Engineer: The target is an Hpt domain-containing protein from Fluviispira: MGKKNSLVLDKDFEEIIPEFLIKRKSDIAMIRKALEEQNFSLIESLGHKLKGTCGSYGFKELSVLGKKIEDAAKIKKEPNILKSIEKIENYIANVDIKFE

The starting nanobody, numbered sequentially like the target: QVQLQESGGGLVQAGGSLRLSCAASGNISGVDAMGWYRQAPGKEREFVAGISDEFTFYADSVKGRFTISRDNAKNTVYLQMNSLKPEDTAVYYCAAGESFTRAAYWGQGTQVTVSS

This is the structural model for those sequences.
Amino acid sequence: MGKKNSLVLDKDFEEIIPEFLIKRKSDIAMIRKALEEQNFSLIESLGHKLKGTCGSYGFKELSVLGKKIEDAAKIKKEPNILKSIEKIENYIANVDIKFE
Amino acid sequence: QVQLQESGGGLVQAGGSLRLSCAASGNISGVDAMGWYRQAPGKEREFVAGISDEFTFYADSVKGRFTISRDNAKNTVYLQMNSLKPEDTAVYYCAAGESFTRAAYWGQGTQVTVSS
Repeated sequence: MGKKNSLVLDKDFEEIIPEFLIKRKSDIAMIRKALEEQNFSLIESLGHKLKGTCGSYGFKELSVLGKKIEDAAKIKKEPNILKSIEKIENYIANVDIKFE
Repeated sequence: QVQLQESGGGLVQAGGSLRLSCAASGNISGVDAMGWYRQAPGKEREFVAGISDEFTFYADSVKGRFTISRDNAKNTVYLQMNSLKPEDTAVYYCAAGESFTRAAYWGQGTQVTVSS
């Protein structure tokens, strides 16, 4: 996915999006802790919520990664969960959002 | 391609209630989110509420007083506005798109006037 971290959102959300992304970092921390505990049921639930919430806020790439976490948790594929976590962290660190 | 028709605006006393409706028609296959914005005279447009799938989101100024809901069978979104205040006076616009953070379609607006 080259440089796919550019996103245009409505100006009305400029003040809300930083807090939204902070909350997603907290979600990732929860998923990492659940992975240490092998709590795949919780990871599945958190991945599902991440998919829906990110999609609703216009973050399609994050929504896809949330779906991958959900699916990997259903079959307990820990390496796939970790890979998706890392991609989410990198996305949040590099995303460039323009508000118009 | 997508037409949005608001209804339900009007004049109401402070403390009263109104229910806005917005019906979507046309090619709605790409419309995953619907919501409401408002613009008072001399002020910038502001987001009020949005709904996408099971997720809802409210501006702080309306939390606890306004409720957004959707009837997917009718492709209609509703905004139940309770405990109305004079500062809620505005033109209310329905909006739609793939997410509630990037509106692609807009209605013509419906006036809500709250008298003190």

Analyst: All structures and outcomes here are computed predictions, not assay measurements.

Engineer: Evaluate p.Ser99Ile/p.Phe100Gly against the starting reference. In CDR3, Ser99 skims target residues Gly55 to Gly58, while Phe100 rests against target Phe13, Ser56 and Tyr57.

Analyst: It probably underperforms by far. No reliable binding arrangement emerges. Glycine removes a hydrophobic side chain and loosens the backbone, and isoleucine may crowd the target; either could be responsible.

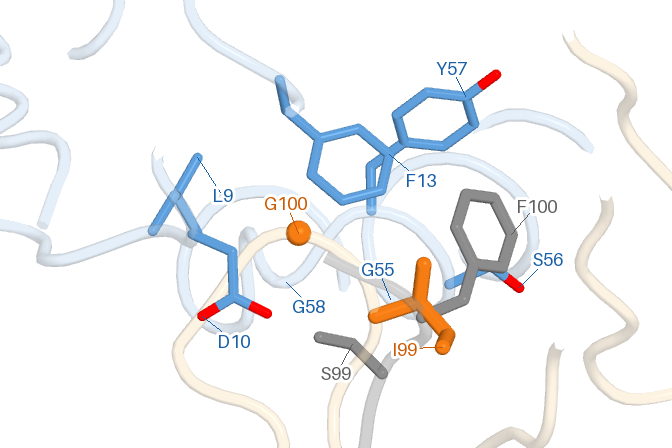
Mutations p.Ser99Ile/p.Phe100Gly overlaid on the earlier pose near target Phe13 and Tyr57, with old side chains gray, new ones orange and target residues blue. These views use one predicted model apiece and draw its polar contacts as dashes; the text goes by what most predictions agree on, which may be fewer bonds.

Engineer: Characterise p.Ser99Tyr/p.Thr101Phe. Binder Thr101 touches target Phe13 and Tyr57, and hydrogen-bonds to the backbones of Asp10 and Tyr57.

Analyst: Very unfavourable: predicted binding suffers, and the placement is uncertain. Aromatic rings may simply be too large here.

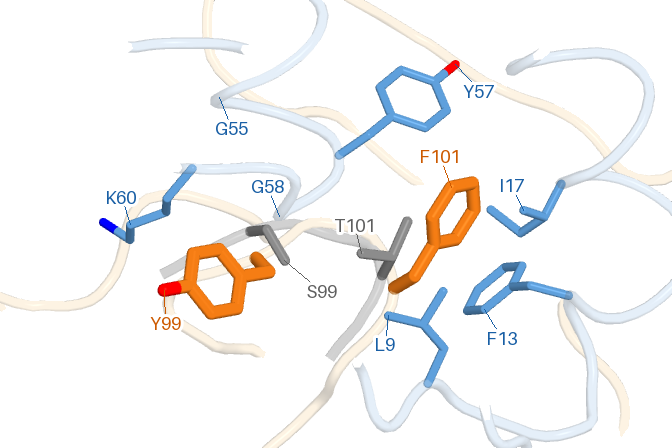
Mutations p.Ser99Tyr/p.Thr101Phe near target Phe13, Tyr57 and Gly58.

Engineer: Would p.Tyr58Ser/p.Ser99Ala bind better or worse? CDR2's Tyr58 has no lasting target contact.

Analyst: Neither; it is predicted about the same, so the reference stays. Ala99 skims the same residues, suggesting that the serine hydroxyl is dispensable. Binder Ser52 loses its hydrogen bond to target Ser56 without evident cost.

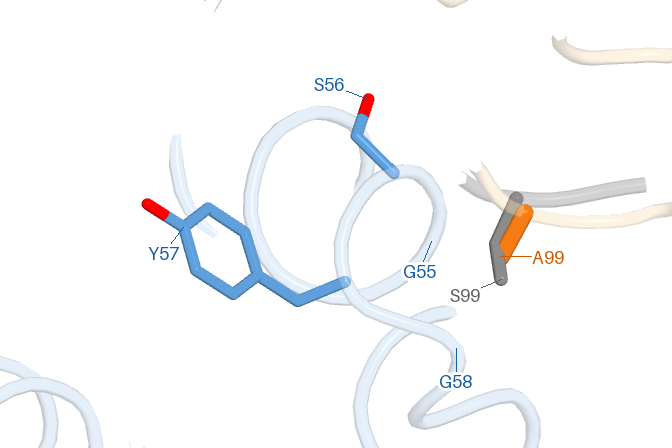
Mutation p.Ser99Ala beside target Gly55 to Gly58.

Engineer: Is p.Phe57Ser/p.Phe100Ile a gain-of-affinity change? CDR2's Phe57 lies against target Ile16 and Tyr57, and Phe100 adds a backbone hydrogen bond with target Ser56 to its packing.

Analyst: Yes, predicted affinity improves, making this the reference. Ser57 touches and hydrogen-bonds to target Tyr57, while Ile100 retains target Phe13 and the backbone bond. Binder Arg102 gains a hydrogen bond to target Val8's backbone but loses its salt bridge with target Glu100, and Ser52's hydrogen bond goes. Smaller side chains may seat the loops better, though neither mutation is isolated.

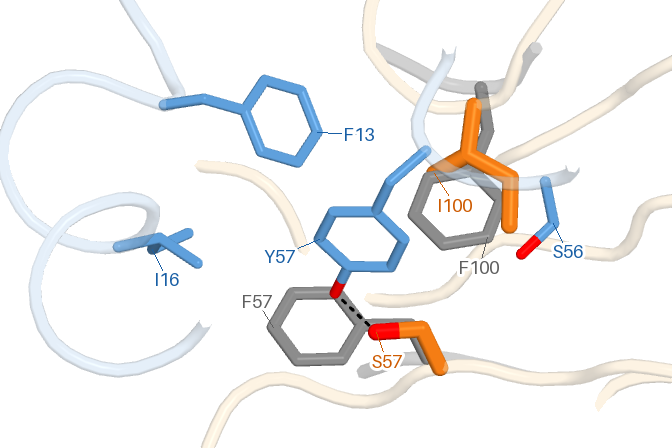
Mutations p.Phe57Ser/p.Phe100Ile beside target Phe13, Ile16, Ser56 and Tyr57.

Engineer: Evaluate p.Ser57Arg/p.Arg102Gln. Ser57 holds target Tyr57, while CDR3's Arg102 lies along target Val8 and Leu9 and forms a salt bridge with Asp10.

Analyst: It probably falls far below the reference. The nanobody sits differently, with Arg57 against target Ile16 and Gln102 just grazing target Ser56. Losing the original contacts at both sites plausibly lets it shift.

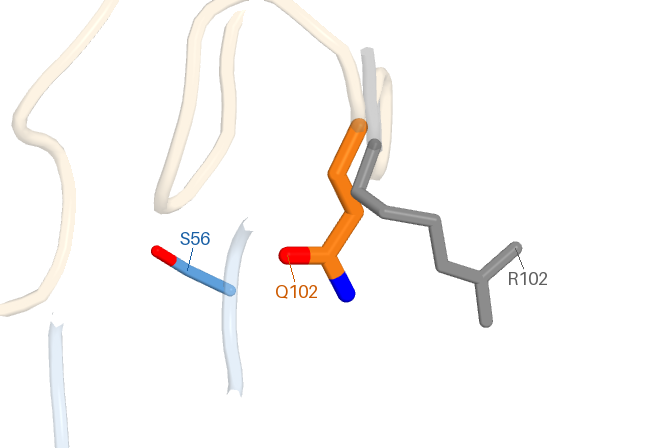
Mutation p.Arg102Gln near target Ser56, with the old binder overlaid on the new pose.

Engineer: Characterise p.Gly30Ser/p.Phe55Trp. CDR1's Gly30 makes no steady contact, and CDR2's Phe55 covers target Gly52.

Analyst: Favourable: modelled binding improves, and this becomes the reference. Trp55 spans target His48, Lys49, Gly52 and Thr53. Glycine leaves room on a helix for a broad ring, so tryptophan is the likelier contributor, although Ser30, still out of contact, is not tested separately.

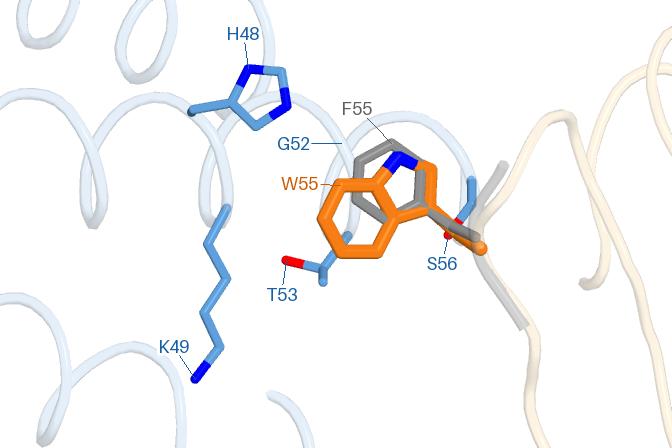
Mutation p.Phe55Trp beside target His48, Lys49, Gly52 and Thr53.

Engineer: Would p.Ser52Ala bind better or worse? CDR2's Ser52 touches target Ser56.

Analyst: Better, by prediction, and it is carried forward. Ala52 keeps that contact. The serine had already lost its hydrogen bond to the target, so removing the hydroxyl may avoid burying an unsatisfied polar group.

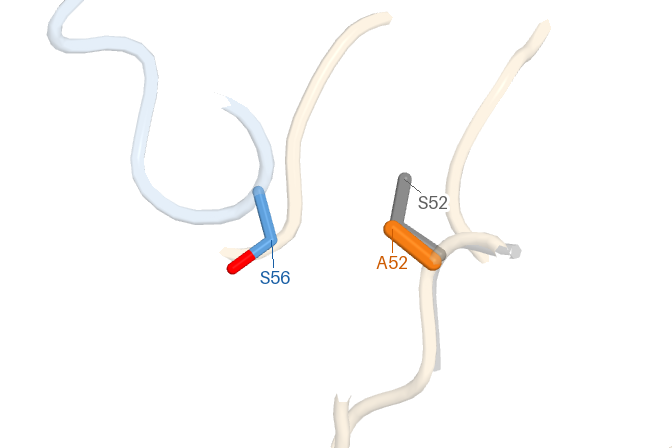
Mutation p.Ser52Ala beside target Ser56.

Engineer: Is p.Glu98Lys a gain-of-affinity substitution? CDR3's Glu98 originally formed a salt bridge with target Lys60 but now only brushes it.

Analyst: No, predicted affinity is essentially unchanged, and the reference stands. Lys98 has no persistent contact, while binder Ile100 picks up target Tyr57. Tolerating a charge reversal suggests that the pairing contributes little by now.

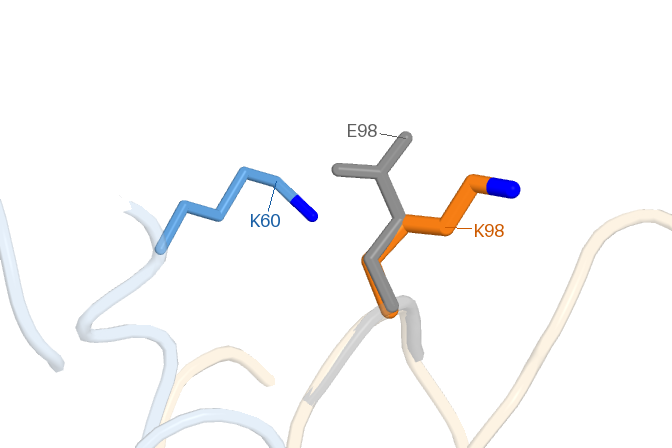
Mutation p.Glu98Lys near target Lys60.

Engineer: Evaluate p.Arg102Lys/p.Ala103Glu. Arg102 grips target Val8 to Asp10, and the neighbouring Ala103 makes a backbone hydrogen bond to Asp10.

Analyst: It probably does far worse than the reference. Glu103 keeps the backbone bond, but Lys102 merely grazes target Val8 and Asp10. Lysine lacks arginine's flat, branched hydrogen-bonding head, and glutamate may also be repelled by Asp10.

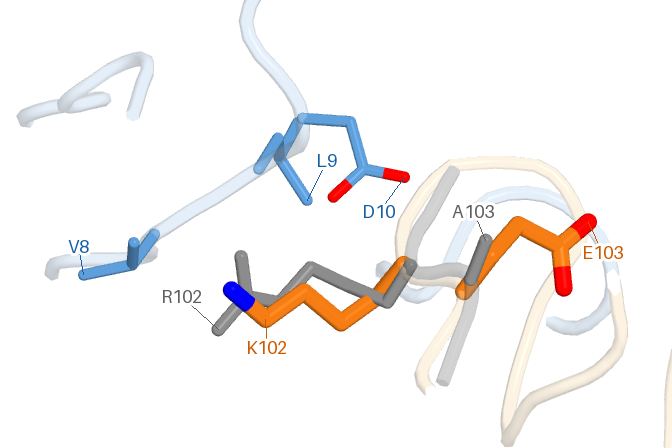
Mutations p.Arg102Lys/p.Ala103Glu beside target Val8, Leu9 and Asp10.

Engineer: Characterise p.Asp32Asn/p.Glu98Lys. CDR1's Asp32 stays clear of the target, and Glu98 brushes target Lys60.

Analyst: Neutral: computed binding hardly moves, so neither is kept. Neither new residue engages the target, and Ile100 again reaches target Tyr57. These charges look peripheral.

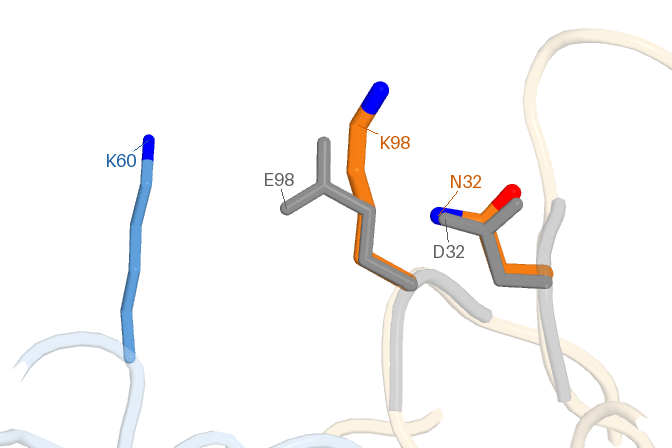
Mutations p.Asp32Asn/p.Glu98Lys with target Lys60.

Engineer: Would p.Glu54Gly/p.Glu98Lys bind better or worse? CDR2's Glu54 lightly touches target His48.

Analyst: Neither; the prediction is about level, and the reference stays. Both positions lose their faint contacts, which presumably contributed little.

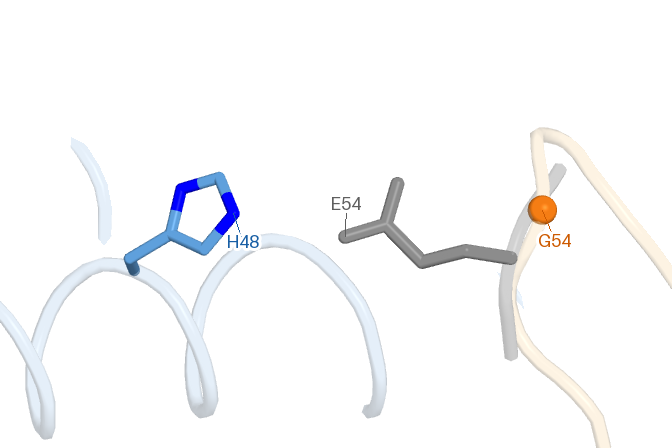
Mutation p.Glu54Gly near target His48.

Engineer: Does p.Trp55Phe/p.Ser57Phe gain affinity? It restores the starting residues where Trp55 spans target His48 to Thr53 and Ser57 bonds to target Tyr57.

Analyst: No, it reduces predicted affinity. Phe55 retains only target Gly52 and Thr53. Phe57 touches target Thr53, Ser56 and Tyr57 without the hydrogen bond, and Ile100 gains target Tyr57. The added packing apparently cannot repay the smaller ring, the lost bond, or both.

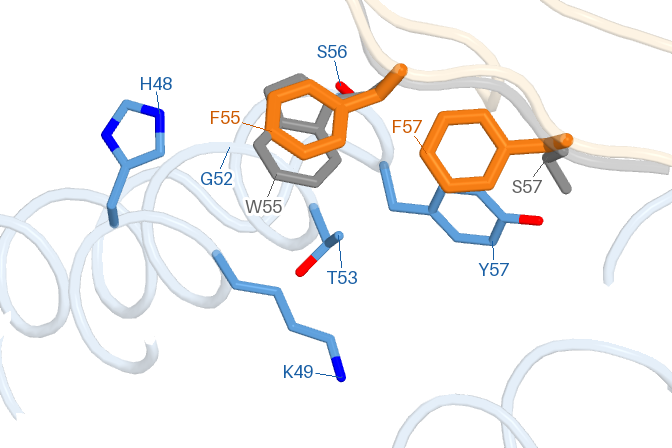
Mutations p.Trp55Phe/p.Ser57Phe beside target His48, Lys49, Thr53 and Tyr57.

Engineer: Evaluate p.Ala52Asn/p.Ser99Arg. Ala52 sits against target Ser56, and Ser99 skims target Gly55 to Gly58.

Analyst: It probably trails the reference by a wide margin, with no dependable pose. Both mutations put larger polar groups where small residues approach the target, so crowding is a plausible cause.

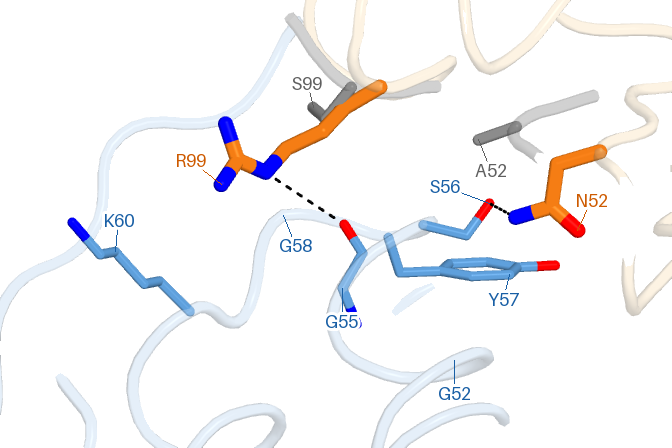
Mutations p.Ala52Asn/p.Ser99Arg near target Gly55 to Gly58.

Engineer: Characterise p.Ser99Thr/p.Arg102His, which alters that same serine and the arginine along target Val8 to Asp10.

Analyst: Unfavourable: predicted binding weakens. Thr99 settles against target Gly58, but His102 makes only glancing contact with target Val8 and Asp10. Shorter and mostly uncharged, histidine probably cannot replace arginine, though threonine's share is unknown.

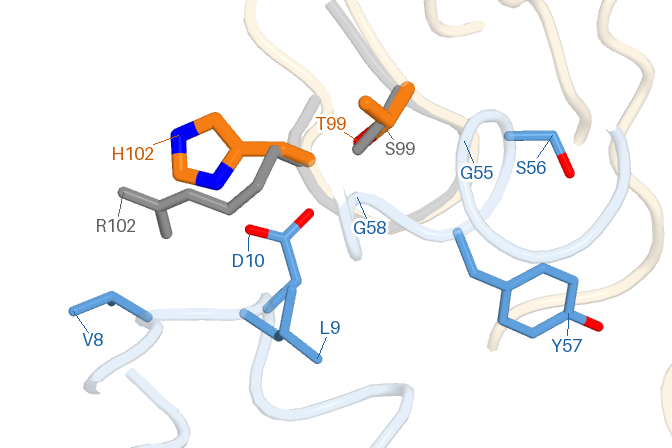
Mutations p.Ser99Thr/p.Arg102His near target Val8, Asp10 and Gly58.

Engineer: Would p.Arg102Asp bind better or worse? It reverses the charge paired with target Asp10.

Analyst: Far worse, as modelled. Asp102 disengages, Thr101 and Ala103 lose their backbone bonds to target Asp10, and Ile100 leaves target Phe13. Framework Glu44 and Arg45 form salt bridges with target Lys11 and Asp10 respectively, without making up the loss. This lone mutation suggests that Arg102 anchors the surrounding loop, with charge repulsion likely adding to the damage.

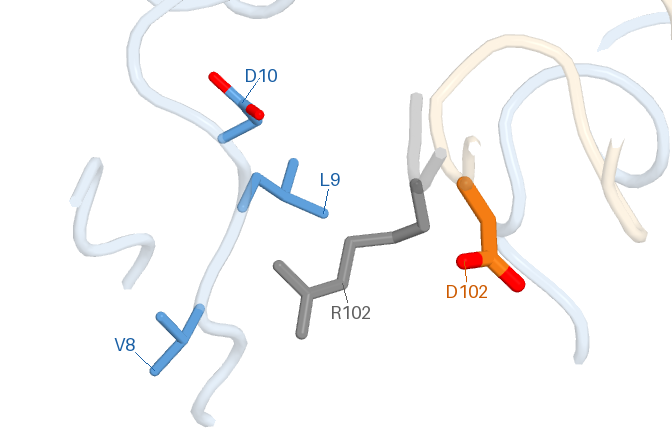
Mutation p.Arg102Asp near target Val8, Leu9 and Asp10.

Engineer: Is p.Glu98Asp/p.Thr101Gln a gain-of-affinity change? Glu98 brushes target Lys60, while Thr101 nestles against target Phe13 and Tyr57.

Analyst: No, predicted affinity drops sharply, and no trustworthy pose remains. Since position 98 tolerates even lysine, glutamine is the likelier cause, perhaps being too long for threonine's niche.

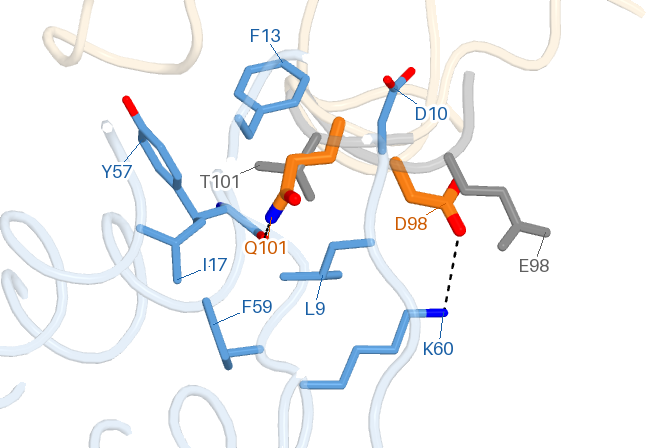
Mutations p.Glu98Asp/p.Thr101Gln near target Phe13, Tyr57 and Lys60.

Engineer: Evaluate p.Asp32Asn alone, at that non-contacting CDR1 position.

Analyst: It probably matches the reference, which stays. Asn32 also remains out of contact, consistent with its charge mattering little.

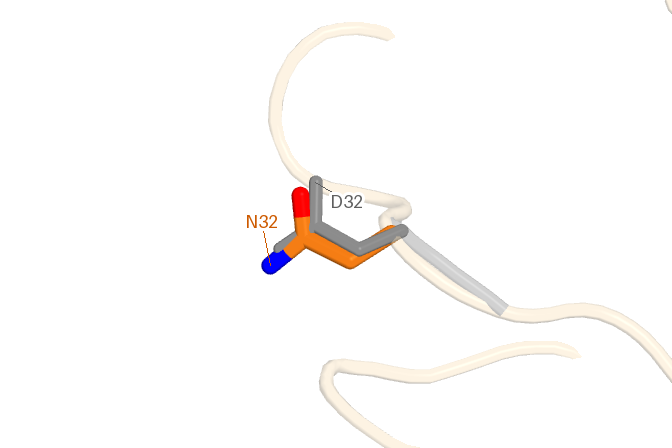
Mutation p.Asp32Asn, with no target residue close enough to draw.

Engineer: Which design is best overall?

Analyst: The one carrying p.Gly30Ser/p.Ser52Ala/p.Phe55Trp/p.Phe57Ser/p.Phe100Ile, which has a confidently modelled interface and is predicted to bind far better than the start: QVQLQESGGGLVQAGGSLRLSCAASGNISSVDAMGWYRQAPGKEREFVAGIADEWTSYADSVKGRFTISRDNAKNTVYLQMNSLKPEDTAVYYCAAGESITRAAYWGQGTQVTVSS

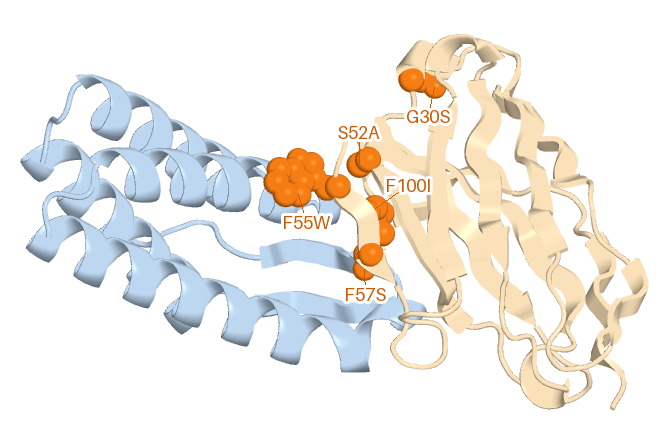
The final complex, target pale blue and binder pale orange, with changed side chains as orange spheres.

Engineer: What does this target want from a binder?

Analyst: The predictions favour a CDR3 fastened to the target's Val8 to Asp10 strand by Arg102 and the backbones of Thr101 and Ala103. Target Phe13 takes hydrophobic contact from Ile100, compact Thr101 and framework Tyr37 and Phe47, while framework Arg45 pairs with target Asp12. In CDR2, they favour broad Trp55 over target Gly52, small nonpolar Ala52 against target Ser56, and Ser57 bonding to target Tyr57.

They disfavour replacing Arg102, especially with an acid. Bulk at binder positions 52, 99 and 101 and glycine at 100 also look best avoided, though that evidence comes from paired mutations. Charge changes at binder positions 32, 54 and 98 offer no predicted gain.